Substitutions in a minibinder against a nonstructural protein

The target is a nonstructural protein with this sequence: MINEIYAIYDQATKAFVQFVPCMNERVANMTFEKLFKDKRLNVPMLYDYPNTFDVYCLGTFDDNTGIFENLPQHLLLLNFGSFAD

The starting binder is: SRWRVTLVVAPVKMPVPGEEDVEKVFVFARARPVDGDDDPDPPRAFALRAGPDDDLSPLARLVLERAREDGRRAEFVLDDRDEVERFYDAIQS

Predicted structure:
């Protein structure tokens, strides 16, 4: 099965801090919103400064073959500030 | 009820915006009940920094050793679902 690999980017430290496989972009959007609102992400500073955290799609992973394929450019999915009203 | 965790590992350069790629080991994990009809958990993914200067947890080292021996795969049987979550935490610690 092909999995899209999403990662949380911390703009302050310039590092990816969490990775989440999802079936597609729609599932990814729903998953990150739910995790954020339920406060299930164990990421320091995320809930205090959600504007400084993004989610990118990094590429794909085929869990049958073990092949990770990077996208030529990471694709911005969302910024957590959009959920924090 | 017991749970089987199957891990697939892959060496990967993890691109970071504006920075050089960092060599890591990508780990993809699936957990499912050994017996019974419960659905598998959603898959998990994480990356381990596995360069010569990096410290790996004892469990992460065991996972990589098992995967080297068995075609990039490692398999573990755990006592229950809560142990699966502790297992994921221990690999990354």
């Amino acid at each position: 099965m092909i999995n899209e690999i999403y990662a949380i980017y911390d703009q302050a430290t310039k590092a990816f801090v969490q990775f989440v496989p999802c079936m597609n972009e729609r599932v990814a959007n729903m998953t990150f919103e739910k995790l954020f609102k339920d406060k299930r992400l164990n990421v320091p500073m995320l809930y205090d400064y959600p504007n400084t955290f993004d989610v990118y799609c990094l590429g794909t992973f085929d869990d049958n073959t073990g092949i990770f394929e990077n996208l030529p450019q990471h694709l911005l999915l969302l910024n957590f500030g959009s959920f924090a009203d | 009820s017991r749970w089987r965790v199957t891990l697939v590992v892959a060496p990967v350069k993890m691109p970071v915006p504006g920075e050089e790629d960092v060599e890591k080991v990508f780990v993809f994990a699936r957990a499912r009940p050994v017996d019974g009809d419960d659905d598998p958990d959603p898959p998990r993914a994480f990356a381990l920094r596995a360069g010569p200067d990096d410290d790996l947890s004892p469990l992460a080292r065991l996972v990589l050793e098992r995967a080297r021996e068995d075609g990039r795969r490692a398999e573990f049987v755990l006592d229950d679902r809560d142990e699966v979550e502790r297992f994921y935490d221990a690999i990354q610690s």

All structures and binding effects described here come from prediction, and none has been measured.

The first variant combines P15K, F26L and D38E, and the modelled interface improves greatly. In a binder loop, P15 touched only target H74, whereas the longer lysine also reaches target P72. On strand 2, leucine keeps the phenylalanine's contacts with target I5 and F68 but gives up F61. Loop position 38 makes no lasting contact either way. The gain cannot yet be assigned to one substitution. This variant becomes the parent sequence, the best design so far and the basis for the next comparison.

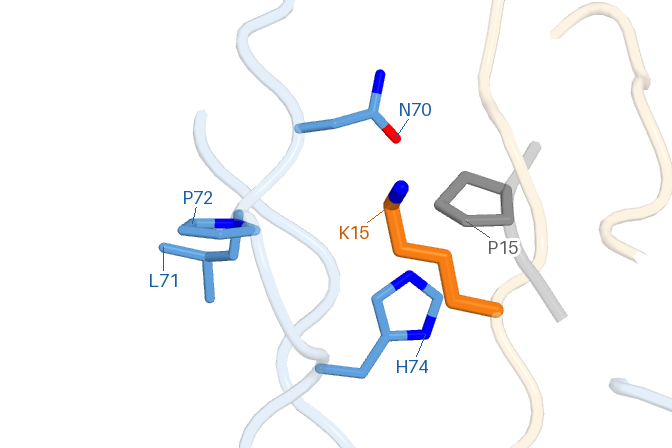
P15K beside target N70, L71, P72 and H74, with the old side chain in gray, the new one in orange and target residues in blue. These views use one predicted model apiece and draw its polar contacts as dashes; only those that persist from model to model count as bonds in the text.

With E20P, predicted affinity is higher. Neither residue at this loop position stays in contact with the target, so the contacts offer no explanation. Proline restricts the backbone and may steady the loop that carries binder K15 and E19. E20P joins the parent sequence.

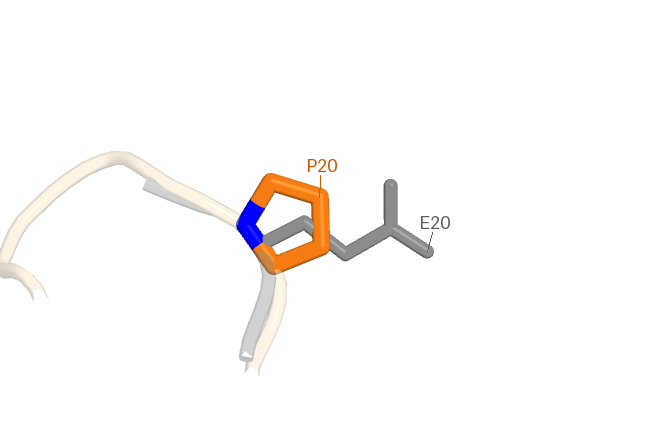
E20P, with no target residue near enough to draw.

P11D, M14F and F28N together make a far poorer predicted binder, with no reliable placement on the target. On strand 1 of the parent, P11 grazes target F68 and N70, and M14 lies against target F16, F19 and L58. On strand 2, F28 covers target N3, P21, F61 and D63. A new charge, a rigid ring replacing flexible methionine, or a small amide on a largely nonpolar patch could each be responsible. None is kept.

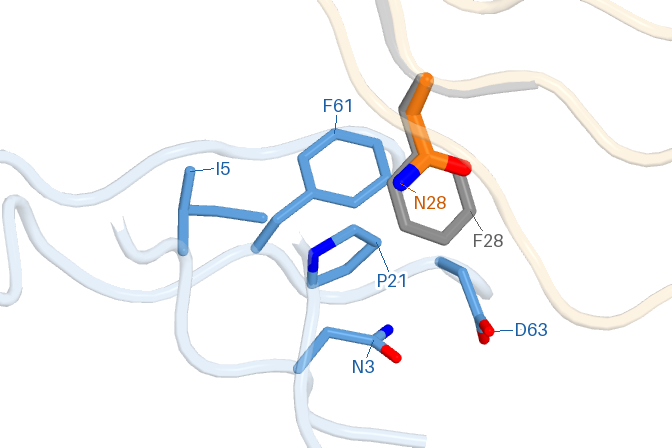
F28N laid onto the parent's pose, with target N3, I5, P21, F61 and D63.

The variant carrying L26Y, F28Q and R72A underperforms badly in silico, and its binding position is uncertain. It puts polar groups where binder L26 and F28 meet nonpolar target residues such as I5, F61 and F68. It also removes the loop arginine that hydrogen bonds to the backbone of target G66. Any of these could be costly, and the parent stays.

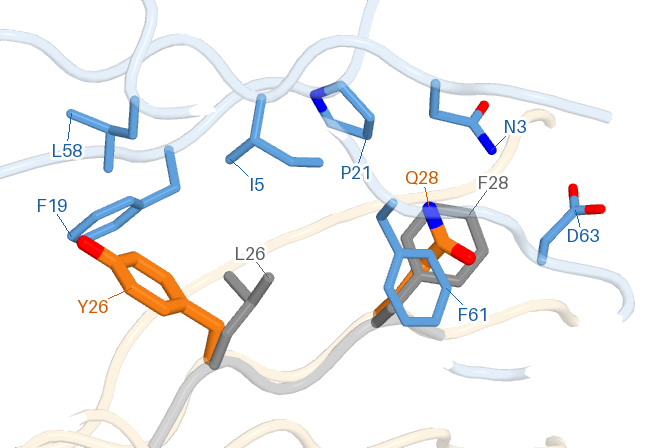
F28Q and L26Y laid onto the parent's pose, near target I5, F19, P21, F61 and D63.

R72L alone lowers predicted affinity. Leucine cannot replace the arginine's hydrogen bond to target G66 and finds no lasting contact of its own. Strand 2 also rearranges: binder L26 trades target I5 and F68 for F19, and binder F28 trades target N3 for F68. The arginine may help hold the sheet in position, and it is retained.

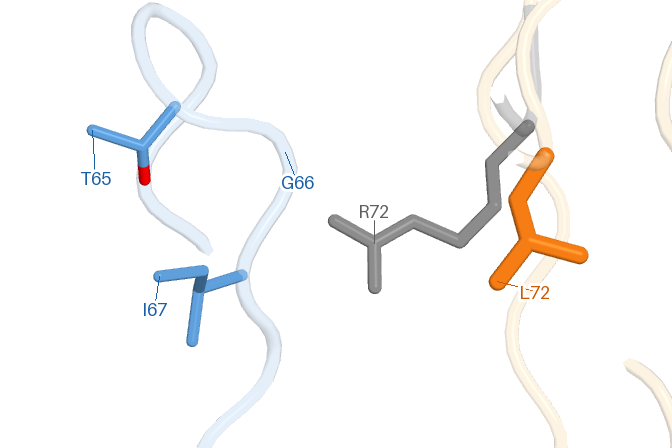
R72L beside target T65, G66 and I67.

Under K15P, L26F and D41E, the modelled interface deteriorates sharply, and no dependable pose emerges. Two of these restore starting residues, at positions where the parent's K15 touches target P72 and H74, with a backbone hydrogen bond to H74, and its L26 meets target I5 and F68. Loop residue D41 has no stable contact, so the reversions are the likelier causes. The variant is dropped.

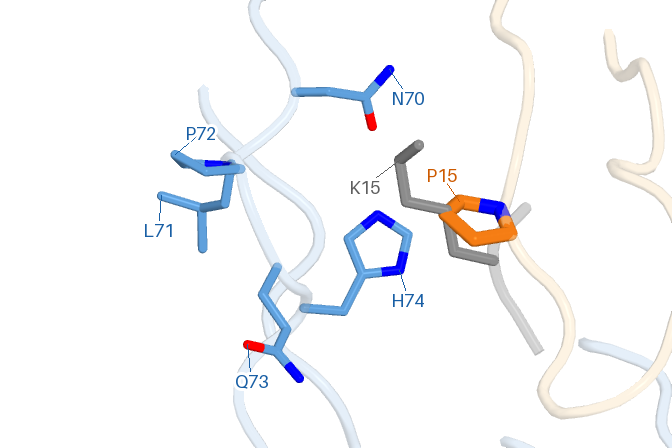
K15P near target N70, L71, P72, Q73 and H74.

K13Q leaves predicted affinity about the same. Glutamine keeps this strand 1 position's backbone hydrogen bond to target N70 and rests against that residue, although the bond to H74 is no longer seen. Backbone bonding needs no particular side chain, which may explain the tolerance. The parent keeps K13.

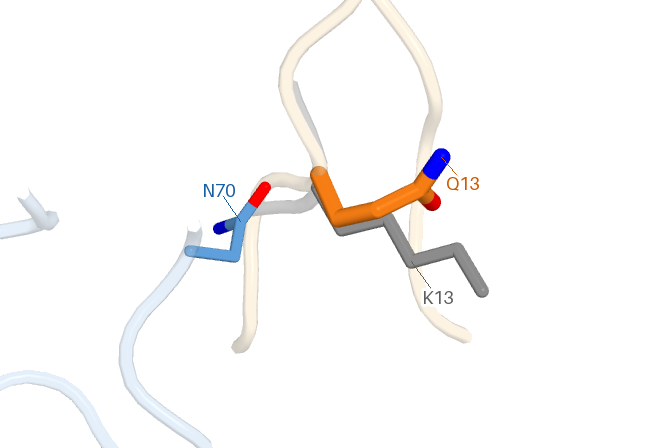
K13Q beside target N70.

Tested by itself, K15P gives a much poorer predicted binder. Proline still touches target H74 but loses both P72 and the backbone hydrogen bond. Binder M14 also leaves target L58, while binder P17 gains target Y9. Proline's short ring and lack of an amide hydrogen plausibly suit this site poorly. The result suggests that lysine contributed much of the first variant's gain, and K15 stays.

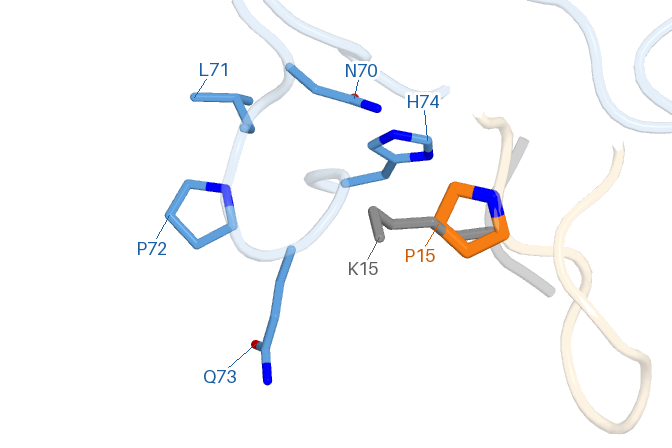
K15P alone, with target N70, L71, P72, Q73 and H74.

E19F underperforms the parent in silico. The loop glutamate formed a salt bridge with target K14, whereas phenylalanine settles among target Y9, F16, Y56 and H74, and the binder shifts. Binder M14 moves from target F16 and F19 to F68 and N70, binder A10 gains target F61, and binder K13 loses its bond to target N70. The new aromatic packing apparently does not repay what it displaces, so E19 remains.

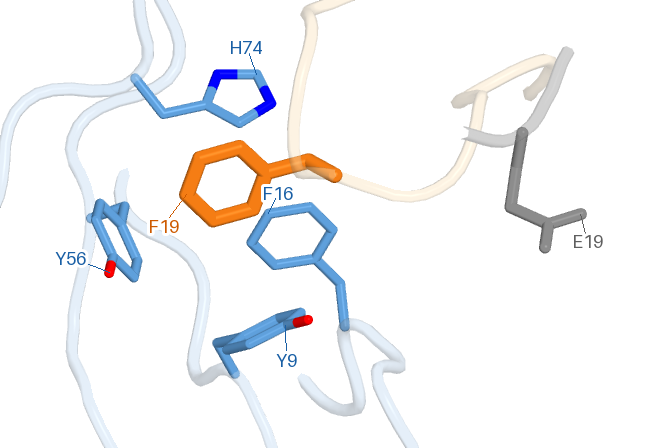
E19F with target Y9, F16, Y56 and H74, the old binder laid onto the new pose.

For A45I, predicted affinity is much lower. On strand 3, alanine rests against target P21, and isoleucine extends to I5 and F19 as well. Its binder neighbors lose ground: L26 leaves target I5 for F19, and F28 loses target N3 and P21, although A10 picks up target F68. The branched side chain probably crowds an already filled patch. Alanine is kept.

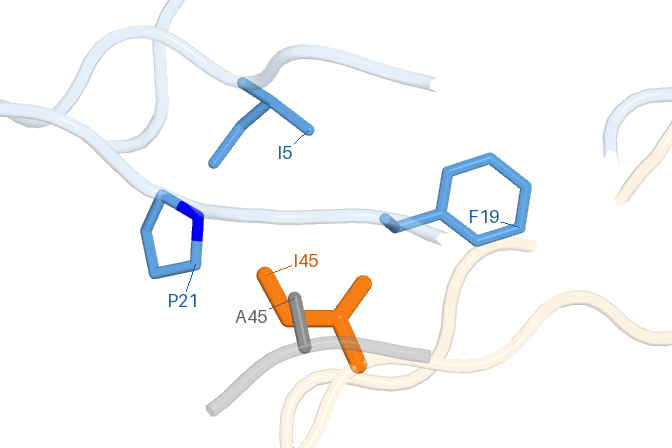
A45I with target I5, F19 and P21.

When E19Q, K24Y and F46L are combined, the modelled interface deteriorates greatly. Glutamine still touches target K14 but cannot form the salt bridge. On strand 2, Y24 adds contacts that lysine lacked, lying against target F16 and F19 and hydrogen bonding to the F16 backbone. Position 46, on strand 3, only brushes target F19 in either form. Elsewhere, binder L26 gains target F61 and binder K15 loses target P72. The lost charge pair would fit the E19F result, but it is not isolated here. The parent is unchanged.

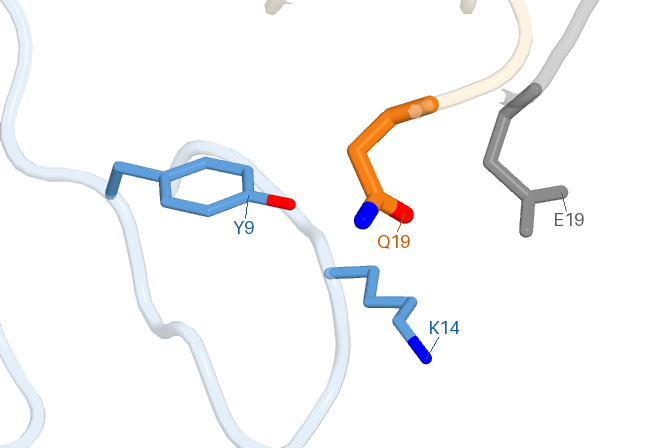
E19Q near target Y9 and K14.

L26F, R30Q and R73F yield a far poorer predicted binder that cannot be placed with confidence. The variant enlarges the residue facing target I5 and F68 and removes two arginines: R30 on strand 2, which pairs with target D63, and R73 on strand 4, which hydrogen bonds to the backbone of target N64. Their separate effects are unresolved, and all three are discarded.

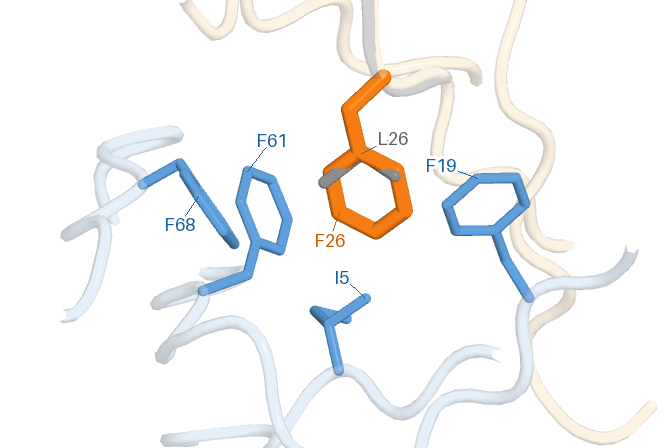
L26F laid onto the parent's pose, with target I5, F19, F61 and F68.

R44L underperforms by a wide margin in silico. Both side chains at this strand 3 position only skim target P21, so the contacts do not account for the loss. An effect on the binder's own fold or charge is possible. R44 stays.

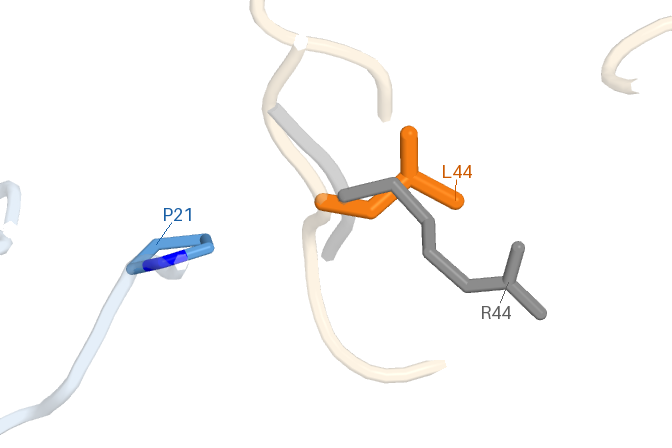
R44L near target P21.

With F28L, predicted affinity is essentially unchanged. Leucine holds target P21, F61 and D63 while losing N3. Binder A10 and L26 gain target F61, binder R72 settles against target G66, and binder K15 loses target P72. An aromatic ring thus appears unnecessary if the side chain remains hydrophobic. The parent keeps F28.

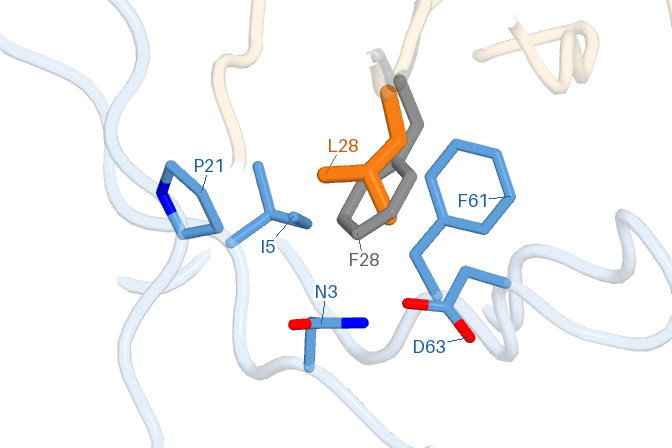
F28L with target N3, I5, P21, F61 and D63.

V16Q, E19Y and L26Y make the modelled interface deteriorate severely, leaving no trustworthy pose. In the parent's loop, V16 lies against target Y9 and K14, and E19 pairs with that same lysine. The variant alters both while placing a larger, more polar residue where L26 meets target I5 and F68. No single cause can be picked out, and it is not carried forward.

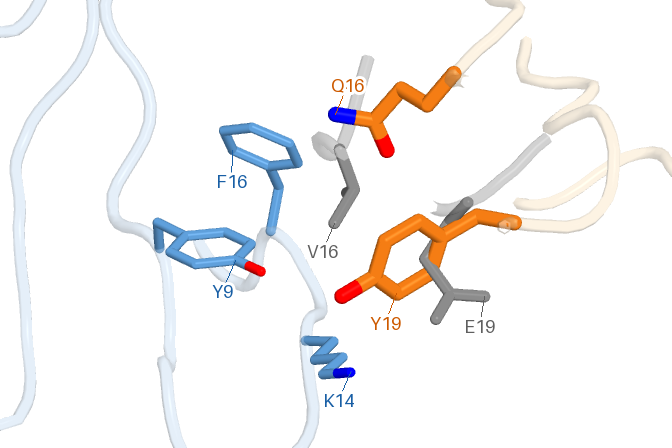
V16Q and E19Y laid onto the parent's pose, with target Y9, K14 and F16.

L48F is a better predicted binder. Neither side chain makes lasting contact with the target, so the benefit is presumably indirect, perhaps through firmer packing behind strand 3. L48F enters the parent sequence.

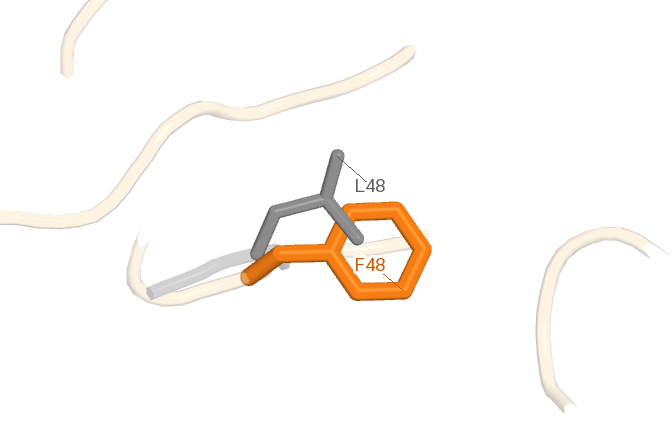
L48F, with no target residue within drawing distance.

D21N lowers predicted affinity. This loop position stays off the target in both forms, but binder K15 loses target P72 and gains a hydrogen bond to the backbone of target L71. The aspartate may help shape the loop, and it is retained.

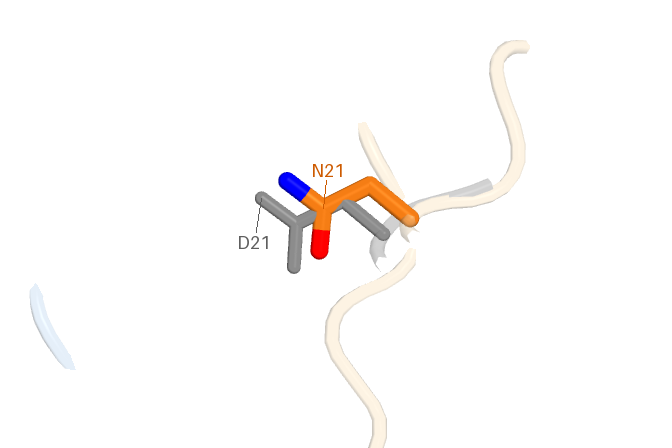
D21N, with no target residue close enough to show.

D55R performs about as well as the parent in silico. Neither residue at this loop position engages the target, which probably explains why reversing the charge matters so little. It is not adopted.

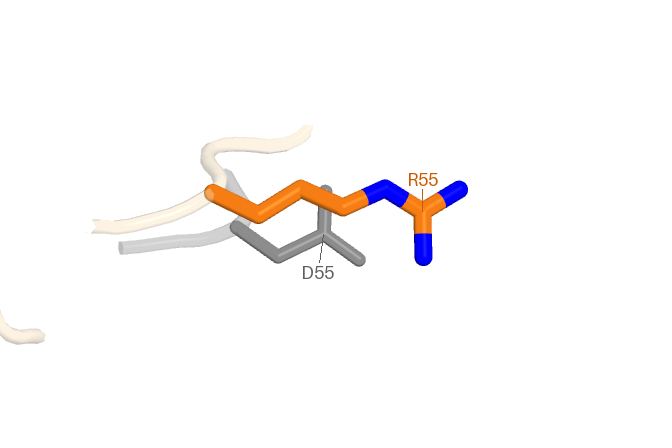
D55R, drawn without target residues because none is nearby.

After R30A, predicted affinity is about level with the parent's. Alanine loses the salt bridge to target D63 and makes no replacement contact. The pair seems dispensable, perhaps because water competes for both charges, which also makes R30Q a less likely cause of the earlier large loss. The parent keeps R30.

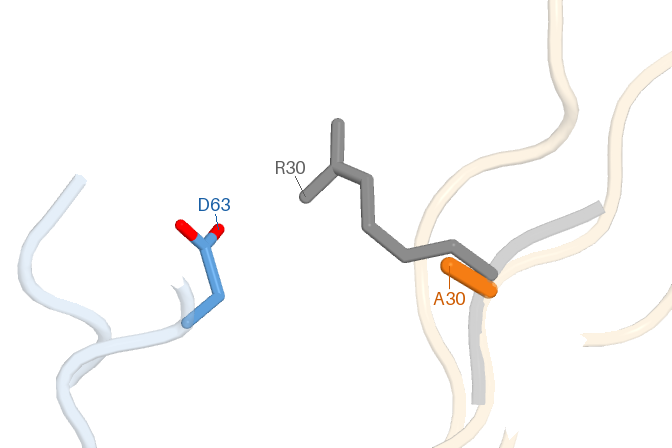
R30A beside target D63.

The best design carries P15K, E20P, F26L, D38E and L48F. It is a far better predicted binder than the starting sequence, and its interface is modelled with confidence.

Its sequence is: SRWRVTLVVAPVKMKVPGEPDVEKVLVFARARPVDGDEDPDPPRAFAFRAGPDDDLSPLARLVLERAREDGRRAEFVLDDRDEVERFYDAIQS

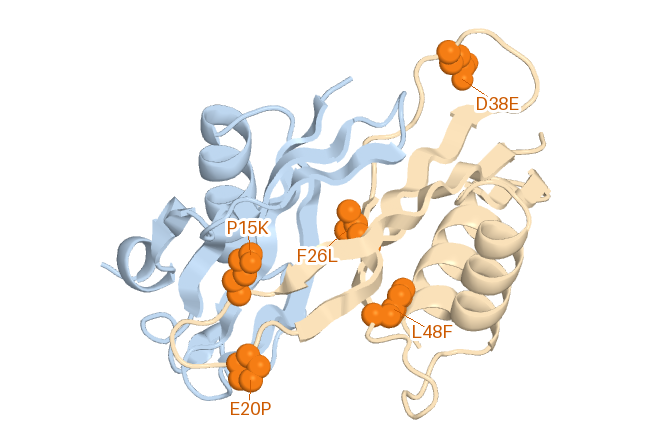
The final complex, with the target in pale blue, the binder in pale orange and side chains that differ from the start as orange spheres.

The predictions favor a closely fitted hydrophobic binder face over the target's strands. Binder M14 covers target F16, F19 and L58, L26 meets target I5 and F68, and F28 meets target P21 and F61, with binder V8, V12, P43 and A47 extending the patch. Position 28 accepts phenylalanine or leucine, while position 45 favors small alanine over isoleucine. Aromatic replacements of L26 and polar ones of F28 fare poorly, though they appear only alongside other substitutions.

Around that patch, the predictions favor binder K15 at target P72 and H74, an acidic residue at binder position 19 opposite target K14, and binder R72 bonded to the backbone of target G66. Binder position 13 can bond to target N70 as lysine or glutamine, and the salt bridge from binder R30 appears optional. Binder P20, D21, R44 and F48 are also preferred despite little or no target contact. The main changes to avoid are proline at position 15, loss of these supporting residues, and added bulk that gains local contacts by displacing its neighbors.